# Design review: a nanobody against a DUF2087 domain-containing protein

Target, a DUF2087 domain-containing protein from Cyanophyceae: MDTKQTVVDENSESWSSRILRNFLEKDNSDQILKEIPAQRKKRLVILQWLVEKFEVGVKYPESQVNATIKKYYPDYATLRRELIVNQLMQRQNGVYWRVAEG

Starting nanobody (VHH): QVQLVESGGGLVQAGGSLRLSCAASGYSISSLAVGWFRQAPGKEREGVAAMFSLVRLSLYADSVKGRFTISRDKGKNTVYLQMDSLKPEDTATYYCAANTGLSEFNRYYHWGQGTQVTVSS

Predicted starting complex, target first:
């Protein structure tokens, strides 16, 4: 069993920072996703990090969504689908947009 | 500049309830990963609860699961910690803390000043 604090910060480290450290690697100033987490809670944290690369109020053709995601992970189609399934983005007629929180 | 202000602490008898508030300014709470931490005298600070608003994920320390609930009010730009069935062991200074975005690998957070919770037996 992992410690009680696998997703709970012990002192100054947040749960988000620990999850991101485990699944992202830094290449110079860029972050690159090493793998898509299998555990849903960890995957959701990665998806929130990923959707933040898109601006609310902007419409993106699919090719630009693909190009943006591909900067971070080669299998952009899987992540693009995950963004839709988890209602972080929506699409219509090949055009995508980030879902606003309010 | 993100600023966080905690409130709602106080003295309460065991079994009672309190609701803590963390009012944010300088950033929308919807864009923050917000956590609650606590520190009792002579003990290390520990994480209590966290909220990842965009993905609607809440996480809790085992010691508070089922008793504490983290929530938010977007209109007031505020995160809450509802604390029920309080025990003397919950006595601590409670802090809220937030990261702006989730791209940070370091441990630099924006922290509030803290609010005291005292649970008497």
């Amino acid at each position: 069993m992992d410690t009680k604090q696998t997703v709970v910060d012990e002192n100054s480290e947040s749960w988000s920072s620990r999850i991101l450290r485990n699944f992202l690697e830094k290449d110079n100033s860029d972050q690159i996703l090493k793998e898509i987490p299998a555990q849903r809670k960890k995957r959701l944290v990665i998806l929130q990090w990923l959707v933040e690369k898109f601006e609310v109020g902007v419409k993106y053709p699919e090719s630009q969504v693909n190009a943006t995601i591909k900067k971070y992970y080669p299998d952009y189609a899987t992540l693009r689908r995950e963004l839709i399934v988890n209602q972080l983005m929506q699409r219509q007629n090949g055009v995508y947009w980030r879902v606003a929180e309010g | 500049q993100v600023q966080l202000v905690e409130s709602g602490g106080g003295l309460v008898q065991a079994g009672g309830s309190l609701r803590l508030s963390c009012a944010a300014s300088g950033y929308s709470i919807s864009s923050l990963a917000v956590g609650w931490f606590r520190q009792a005298p002579g003990k290390e600070r520990e994480g209590v609860a966290a909220m990842f608003s965009l993905v609607r994920l809440s996480l809790y320390a085992d010691s508070v699961k089922g008793r504490f609930t983290i929530s938010r009010d977007k209109g007031k730009n505020t995160v809450y910690l509802q604390m029920d069935s309080l025990k003397p062991e919950d006595t601590a200074t409670y802090y809220c803390a937030a990261n702006t975005g989730l791209s940070e690998f370091n441990r630099y957070y924006h922290w509030g000043q803290g609010t005291q919770v005292t649970v008497s037996s």

The site is mostly helical. The target's Trp15, Leu44, Val45 and Trp49 offer nonpolar surface, alongside polar Gln48 and charged Lys41 and Glu52. The starting binder rests CDR2 against the target's Trp15 and its helix from Lys41 to Gln48, while CDR3 reaches the target's Glu13, Ser14, Trp49 and Glu52.

Every structure and outcome here is computed rather than measured, so each is at best a reasonable guess. Residues are numbered sequentially along each chain, not by an antibody scheme. Each design is made from, and compared with, the best so far, called the reference.

## 1. T100R and G101R

For binding to the target, T100R with G101R is predicted to be beneficial. In CDR3, Thr100 has no stable contact and Gly101 only grazes the target's Glu52, as both arginines now do. The binder shifts, bringing its framework Phe37 against the target's Ser12, its Ala61 against the target's Trp15 and its Lys74 into a salt bridge with the target's Glu101. Positive charge near Glu52 may help, but neither mutation is tested alone. This design becomes the reference.

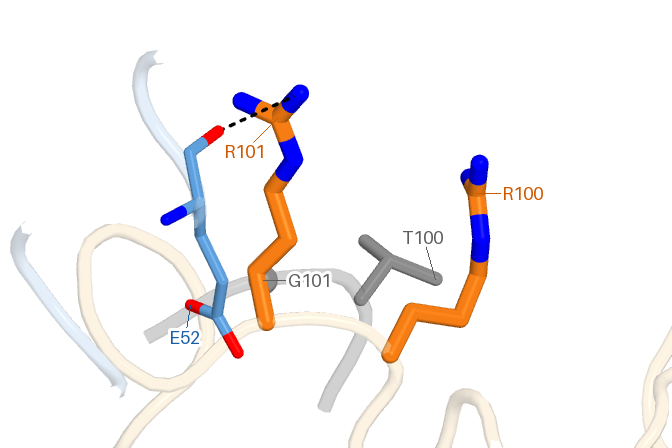
G101R and T100R with the target's Glu52, showing old side chains in gray, new ones in orange and target residues in blue. Dashes in these pictures mark polar contacts in a single prediction; some don't hold up in repeat predictions, and the text doesn't count them.

## 2. R100K, L102F and Y109W

If R100K, L102F and Y109W were made, binding would probably be severely compromised. In the reference, binder Leu102 lies against the target's Gln48 and Trp49, binder Tyr109 hydrogen-bonds to the target's Ser14 and Ser16, and binder Arg100 hardly reaches the target. The variant cannot be placed reliably, perhaps because the larger rings do not fit. The reference stands.

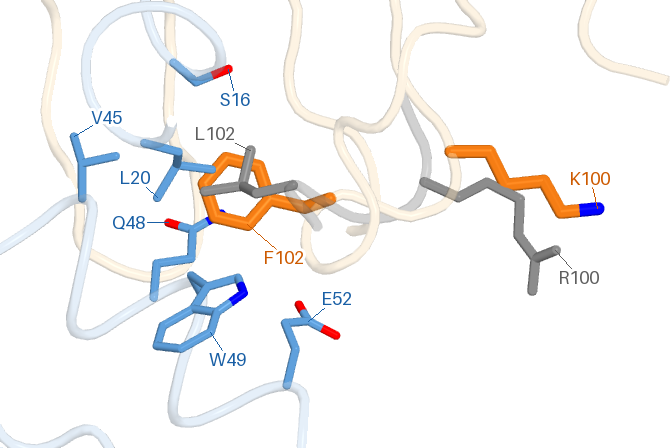
L102F and R100K, with target residues including Gln48, Trp49 and Glu52.

## 3. S103T and Y109R

Weaker binding is computed for S103T with Y109R. The binder's Arg109 keeps none of the tyrosine's hydrogen bonds to the target's Ser14 and Ser16, and position 103 makes only glancing contact before and after. At the target's Glu101, binder Leu54 gains packing while binder Lys74 loses its salt bridge. The lost polar contacts are a plausible cause, and neither mutation is kept.

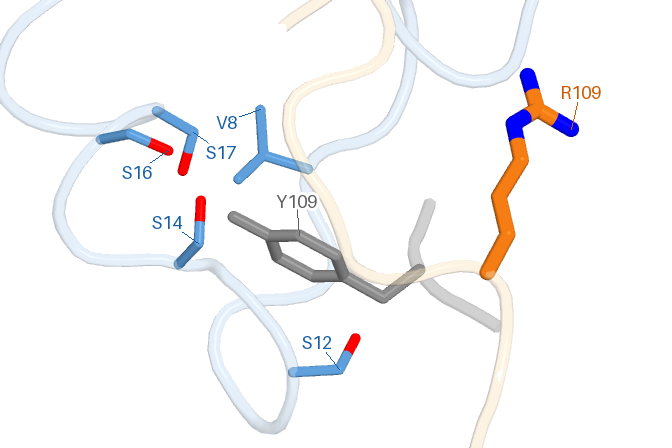
Y109R, with target residues including Ser12, Ser14 and Ser16.

## 4. L59F and E104P

Following L59F and E104P, the binder is expected to bind more weakly. Its Phe59 keeps the leucine's contacts with the target's Trp15 and Lys41 and adds Ile19 and Val45. Where binder Glu104 only brushes the target's Gln31, Pro104 sits against the target's Leu20, Arg21, Leu24 and Gln31. Binder Ala61 leaves the target's Trp15, but the interface looks richer overall, so the contacts do not explain the result. The reference is unchanged.

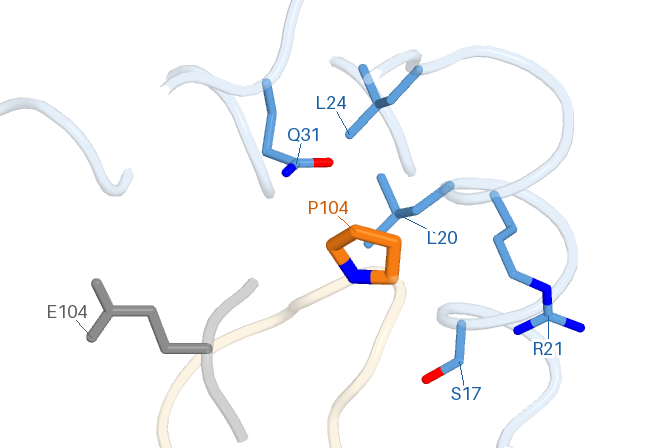
E104P with the target's Leu20, Arg21, Leu24 and Gln31, the old binder overlaid on the new pose.

## 5. L59Y and Y108F

L59Y with Y108F is predicted to be very harmful to binding. Binder Leu59 normally touches the target's Trp15 and Lys41, while binder Tyr108 has no lasting contact. No dependable pose emerges for the variant. A hydroxyl at 59 may be costly to bury, although position 108 could also matter. Both mutations are dropped.

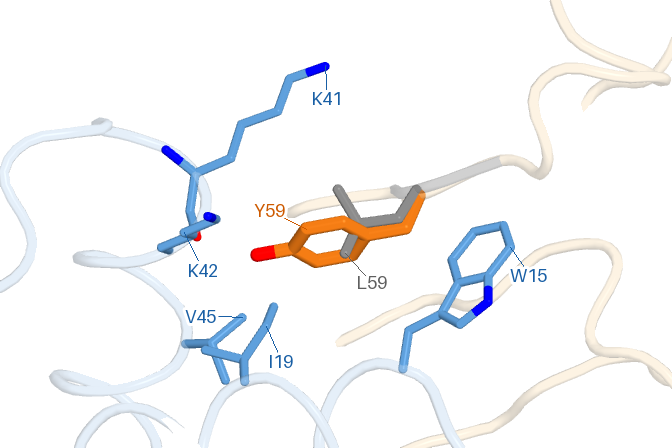
L59Y overlaid on the earlier pose, with the target's Trp15, Ile19, Lys41 and Val45.

## 6. A33N and L57V

With A33N and L57V, binding would probably be improved. In CDR1, Ala33 has no regular partner, whereas Asn33 hydrogen-bonds to the target's Gln48. In CDR2, the smaller Val57 keeps the leucine's packing against the target's Lys41 and Leu44.

The pose adjusts, and binder Ser53 and the Val55 backbone also bond to the target's Gln48. At the target's Glu101, a hydrogen bond from binder Ser31 replaces the Lys74 salt bridge. A glutamine amide both donates and accepts hydrogen bonds, so satisfying it more fully may explain the gain. This design is the new reference.

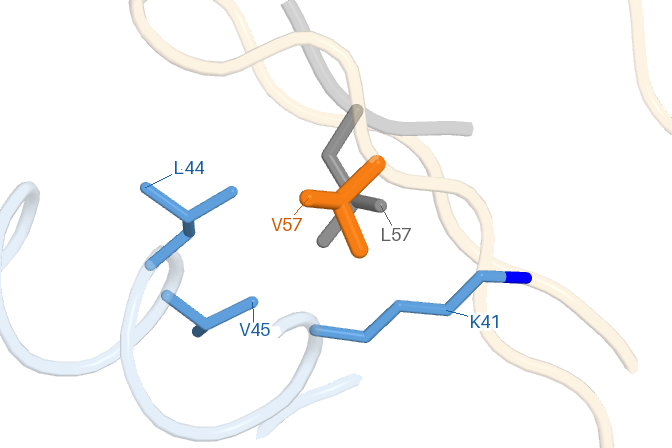
L57V with the target's Lys41, Leu44 and Val45.

## 7. E104L and Y109D

Much weaker binding is computed for E104L with Y109D. Leucine cannot make the side-chain hydrogen bond from binder Glu104 to the target's Gln31. Aspartate replaces a ring resting on the target's Ser12 and Glu13, and may be repelled by that glutamate. The variant's placement is too uncertain to confirm either idea, and the reference stays.

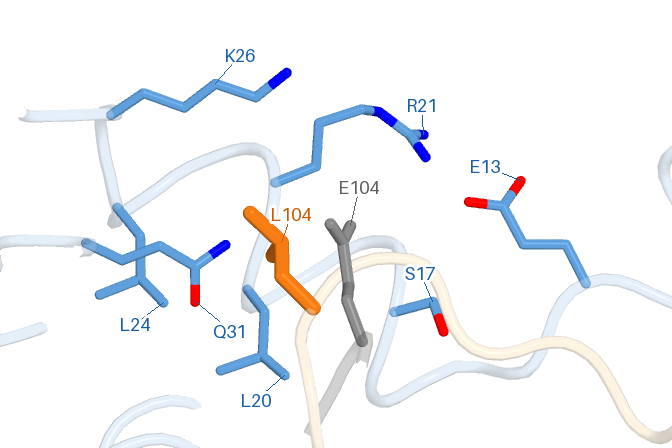
E104L, with target residues including Leu20, Arg21, Leu24 and Gln31.

## 8. S53G and N99S

After S53G and N99S, the binder is predicted to bind far more weakly. Its Gly53 lacks the hydroxyl that bonds to the target's Gln48, while position 99 makes no consistent contact either way. The binder moves, its Phe105 meeting the target's Lys26 and its Arg101 losing a hydrogen bond to the target's Glu52 backbone. A thinner network around Gln48 or altered loop shapes could be responsible. Neither mutation is retained.

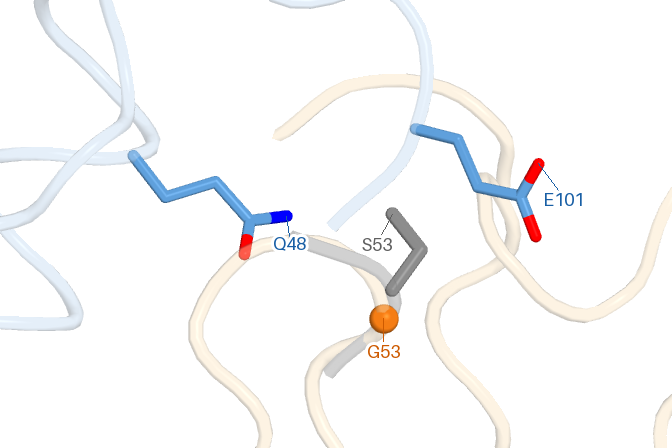
S53G with the target's Gln48 and Glu101.

## 9. A50H and R101Y

For binding, A50H with R101Y is modelled as strongly harmful. Binder His50, like the alanine, only skims the target's Trp15. Binder Tyr101 still touches the target's Glu52 but gives up the arginine's charge and its hydrogen bond to that residue's backbone. Framework Phe37 and Trp111 also leave the target's Ser12. These losses may add up, and the design is set aside.

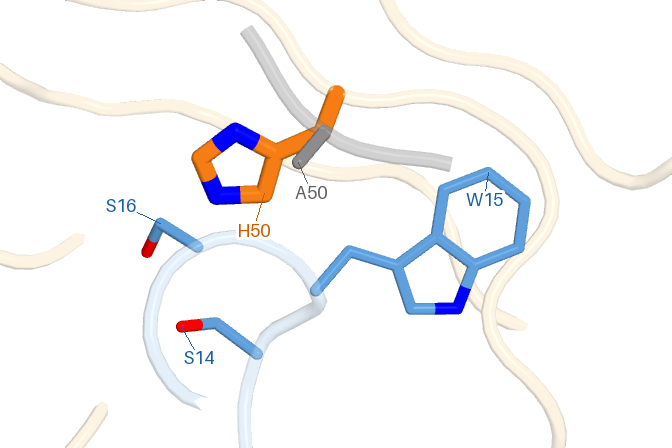
A50H with the target's Ser14, Trp15 and Ser16.

## 10. R101K and L102D

If R101K and L102D were made, binding would probably be compromised. Binder Asp102 loses the leucine's hold on the target's Gln48, Trp49 and Glu52. Binder Lys101 sits near the like-charged target Arg98 instead of bonding to Glu52. In the shifted pose, binder Phe105 covers the target's Val45 and Trp49, but binder Ser31 and Ser53 lose their hydrogen bonds. A carboxylate likely suits this nonpolar patch poorly. The reference holds.

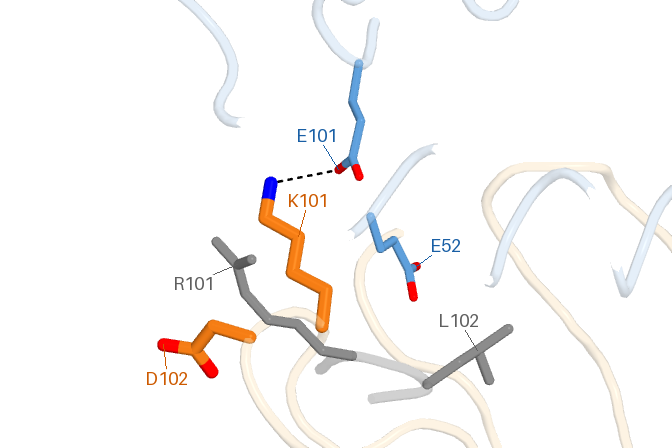
L102D and R101K with the target's Glu52 and Glu101, the old binder overlaid on the new pose.

## 11. L54G and L102H

The computed result for L54G with L102H is much weaker binding. Both binder leucines press against the target's Gln48 in the reference, and without them no credible pose is found. Glycine removes a side chain and histidine adds polarity, so lost nonpolar packing is a reasonable inference. Neither is carried forward.

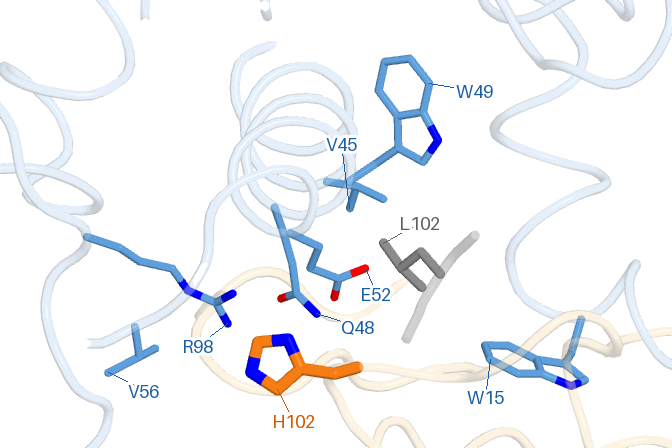
L102H overlaid on the earlier pose, with the target's Val45, Gln48, Trp49 and Glu52.

## 12. L54S and V57E

Following L54S and V57E, the binder is expected to bind far more weakly. Its Leu54 normally contacts the target's Gln48 and Glu101, and its Val57 the target's Lys41 and Leu44. Glutamate could in principle pair with Lys41, yet the variant has no trustworthy pose, suggesting that this part of CDR2 depends on nonpolar contact. The reference remains.

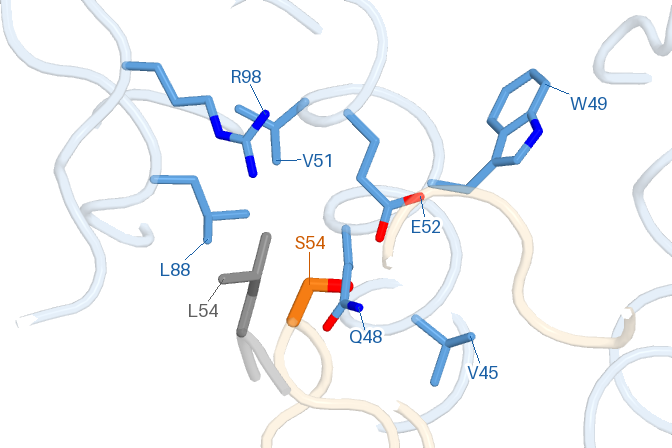
L54S overlaid on the earlier pose, with target residues including Gln48, Val51 and Leu88.

## 13. F52S, L59V and L102D

F52S, L59V and L102D together are predicted to be very harmful. In the reference, binder Phe52 covers the target's Ser16 and Val45, Leu59 the target's Ile19 and Lys41, and Leu102 the target's Gln48 and Trp49. The variant cannot be positioned with confidence, probably because both loops lose hydrophobic surface at once. It is not kept.

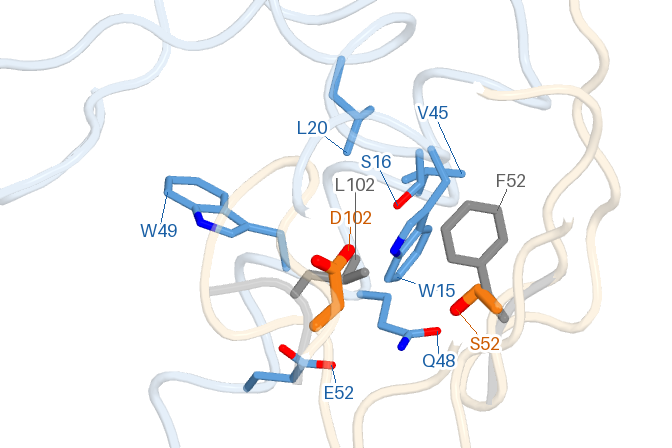
L102D and F52S overlaid on the earlier pose, with the target's Ser16, Val45, Gln48 and Trp49.

## 14. F52Q and E104Y

With F52Q and E104Y, binding would probably be badly compromised. A flexible amide replaces the binder's ring on the target's Ser16 and Val45, and a bulky ring replaces the glutamate bonded to the target's Gln31. Either could explain why no reliable complex is modelled. The reference is unchanged.

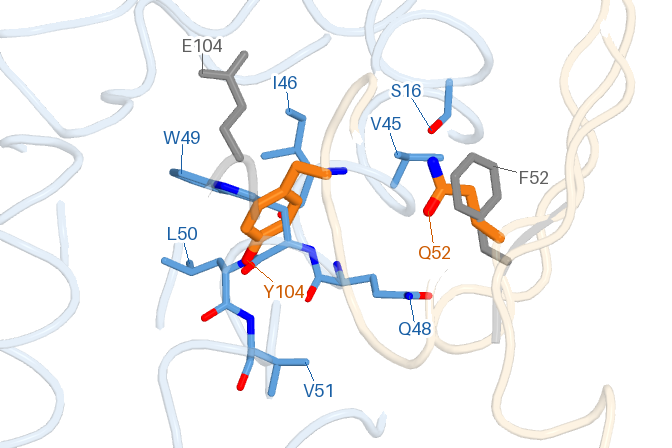
E104Y and F52Q overlaid on the earlier pose, with target residues including Ser16, Val45 and Trp49.

## 15. L59F, E104P and N106G

Tighter binding is computed for L59F, E104P and N106G. Binder Phe59 adds the target's Trp15 and Val45 to the leucine's contacts with Ile19 and Lys41. Binder Pro104 trades a hydrogen bond to the target's Gln31 for packing against Leu20, Leu24 and Gln31, plus a backbone bond to the target's Arg21. Where binder Asn106 has no stable contact, the Gly106 backbone bonds to the target's Ser14. As the pose shifts, binder Leu102 reaches the target's Val45, Arg107 forms a salt bridge with the target's Asp9, and Phe37 leaves the target's Ser12.

L59F and E104P are unfavorable as a pair in design 4, so glycine may give CDR3 the backbone freedom to exploit them. However, A33N and L57V are also present now, so N106G cannot take sole credit. This design becomes the reference.

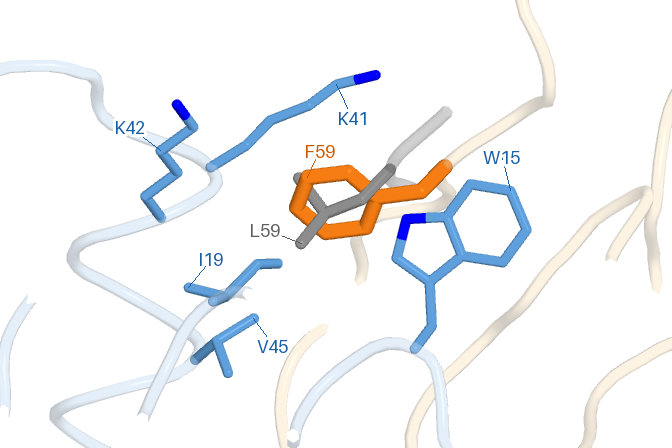
L59F with the target's Trp15, Ile19, Lys41 and Val45.

## 16. V57W and P104E

After V57W and P104E, the binder is predicted to bind much more weakly. Restoring Glu104 removes the proline that rests on the target's Leu20, Leu24 and Gln31, and tryptophan may crowd the target's Lys41 and Leu44, where valine fits. No convincing pose results. Earlier references tolerate Glu104, which casts suspicion on Trp57 without isolating it. Both mutations are discarded.

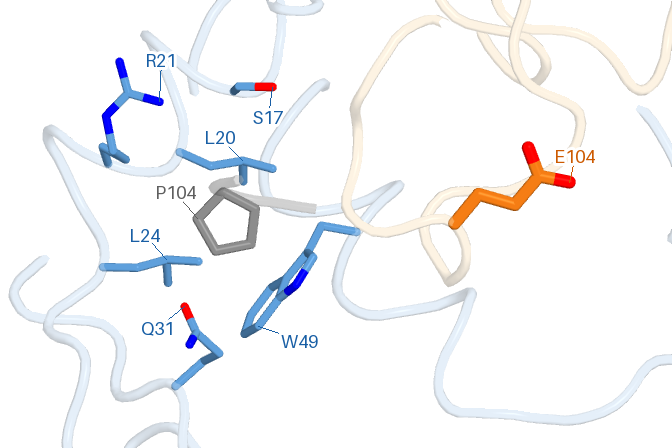
P104E overlaid on the earlier pose, with the target's Leu20, Arg21, Leu24 and Gln31.

## 17. F59S, L102W and R107K

For binding, F59S, L102W and R107K are predicted to be highly damaging. Serine removes the binder's ring from the target's Trp15, Ile19, Lys41 and Val45. Tryptophan may overfill the leucine's place beside the target's Val45 and Trp49, and lysine keeps the charge that pairs with the target's Asp9 but shortens its reach. With the pose unresolved, these effects cannot be separated. The reference stands.

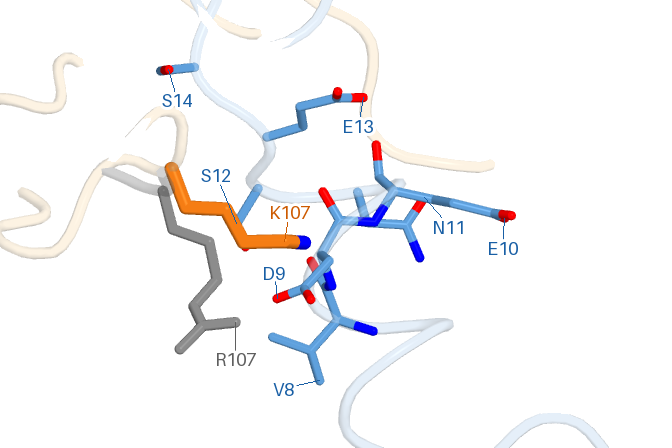
R107K overlaid on the earlier pose, with target residues including Asp9 and Ser12.

## What this target wants from a binder

Design 15 is the best overall and is predicted to bind far better than the start. It carries A33N, L57V, L59F, T100R, G101R, E104P and N106G.

Final sequence: QVQLVESGGGLVQAGGSLRLSCAASGYSISSLNVGWFRQAPGKEREGVAAMFSLVRVSFYADSVKGRFTISRDKGKNTVYLQMDSLKPEDTATYYCAANRRLSPFGRYYHWGQGTQVTVSS

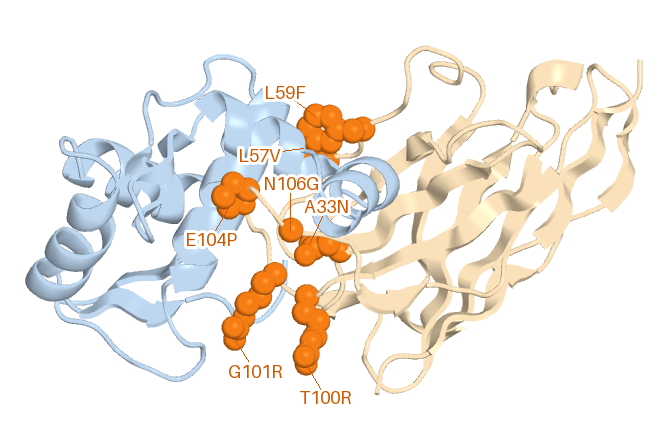
The whole final complex, with the target in pale blue, the binder in pale orange and side chains that differ from the start as orange spheres.

The predictions favor a nonpolar center, with binder Phe52, Phe59 and Leu102 around the target's Val45, and binder Leu54, Val55 and Val57 along the same helix. They also favor hydrogen bonds to the target's Gln48, supplied by binder Asn33, Ser53 and the backbone at 54 and 55.

In CDR3, the preferred design has arginines at 100 and 101, the latter against the target's Glu52, and Arg107 paired with the target's Asp9. Its Pro104 meets the target's Leu20 and Leu24, and its Gly106 bonds to the target's Ser14. Phe59 and Pro104 are favored only in the design that also has Gly106, Asn33 and Val57, so they are best carried as a set.

The predictions disfavor small or polar replacements at binder positions 52 and 54, glycine at 53, glutamate or tryptophan at 57, and tyrosine, valine or serine at 59. Every design that replaces Leu102, Tyr109 or Arg101 also fares worse. Because all mutations come in combinations, these preferences for individual positions remain inferences.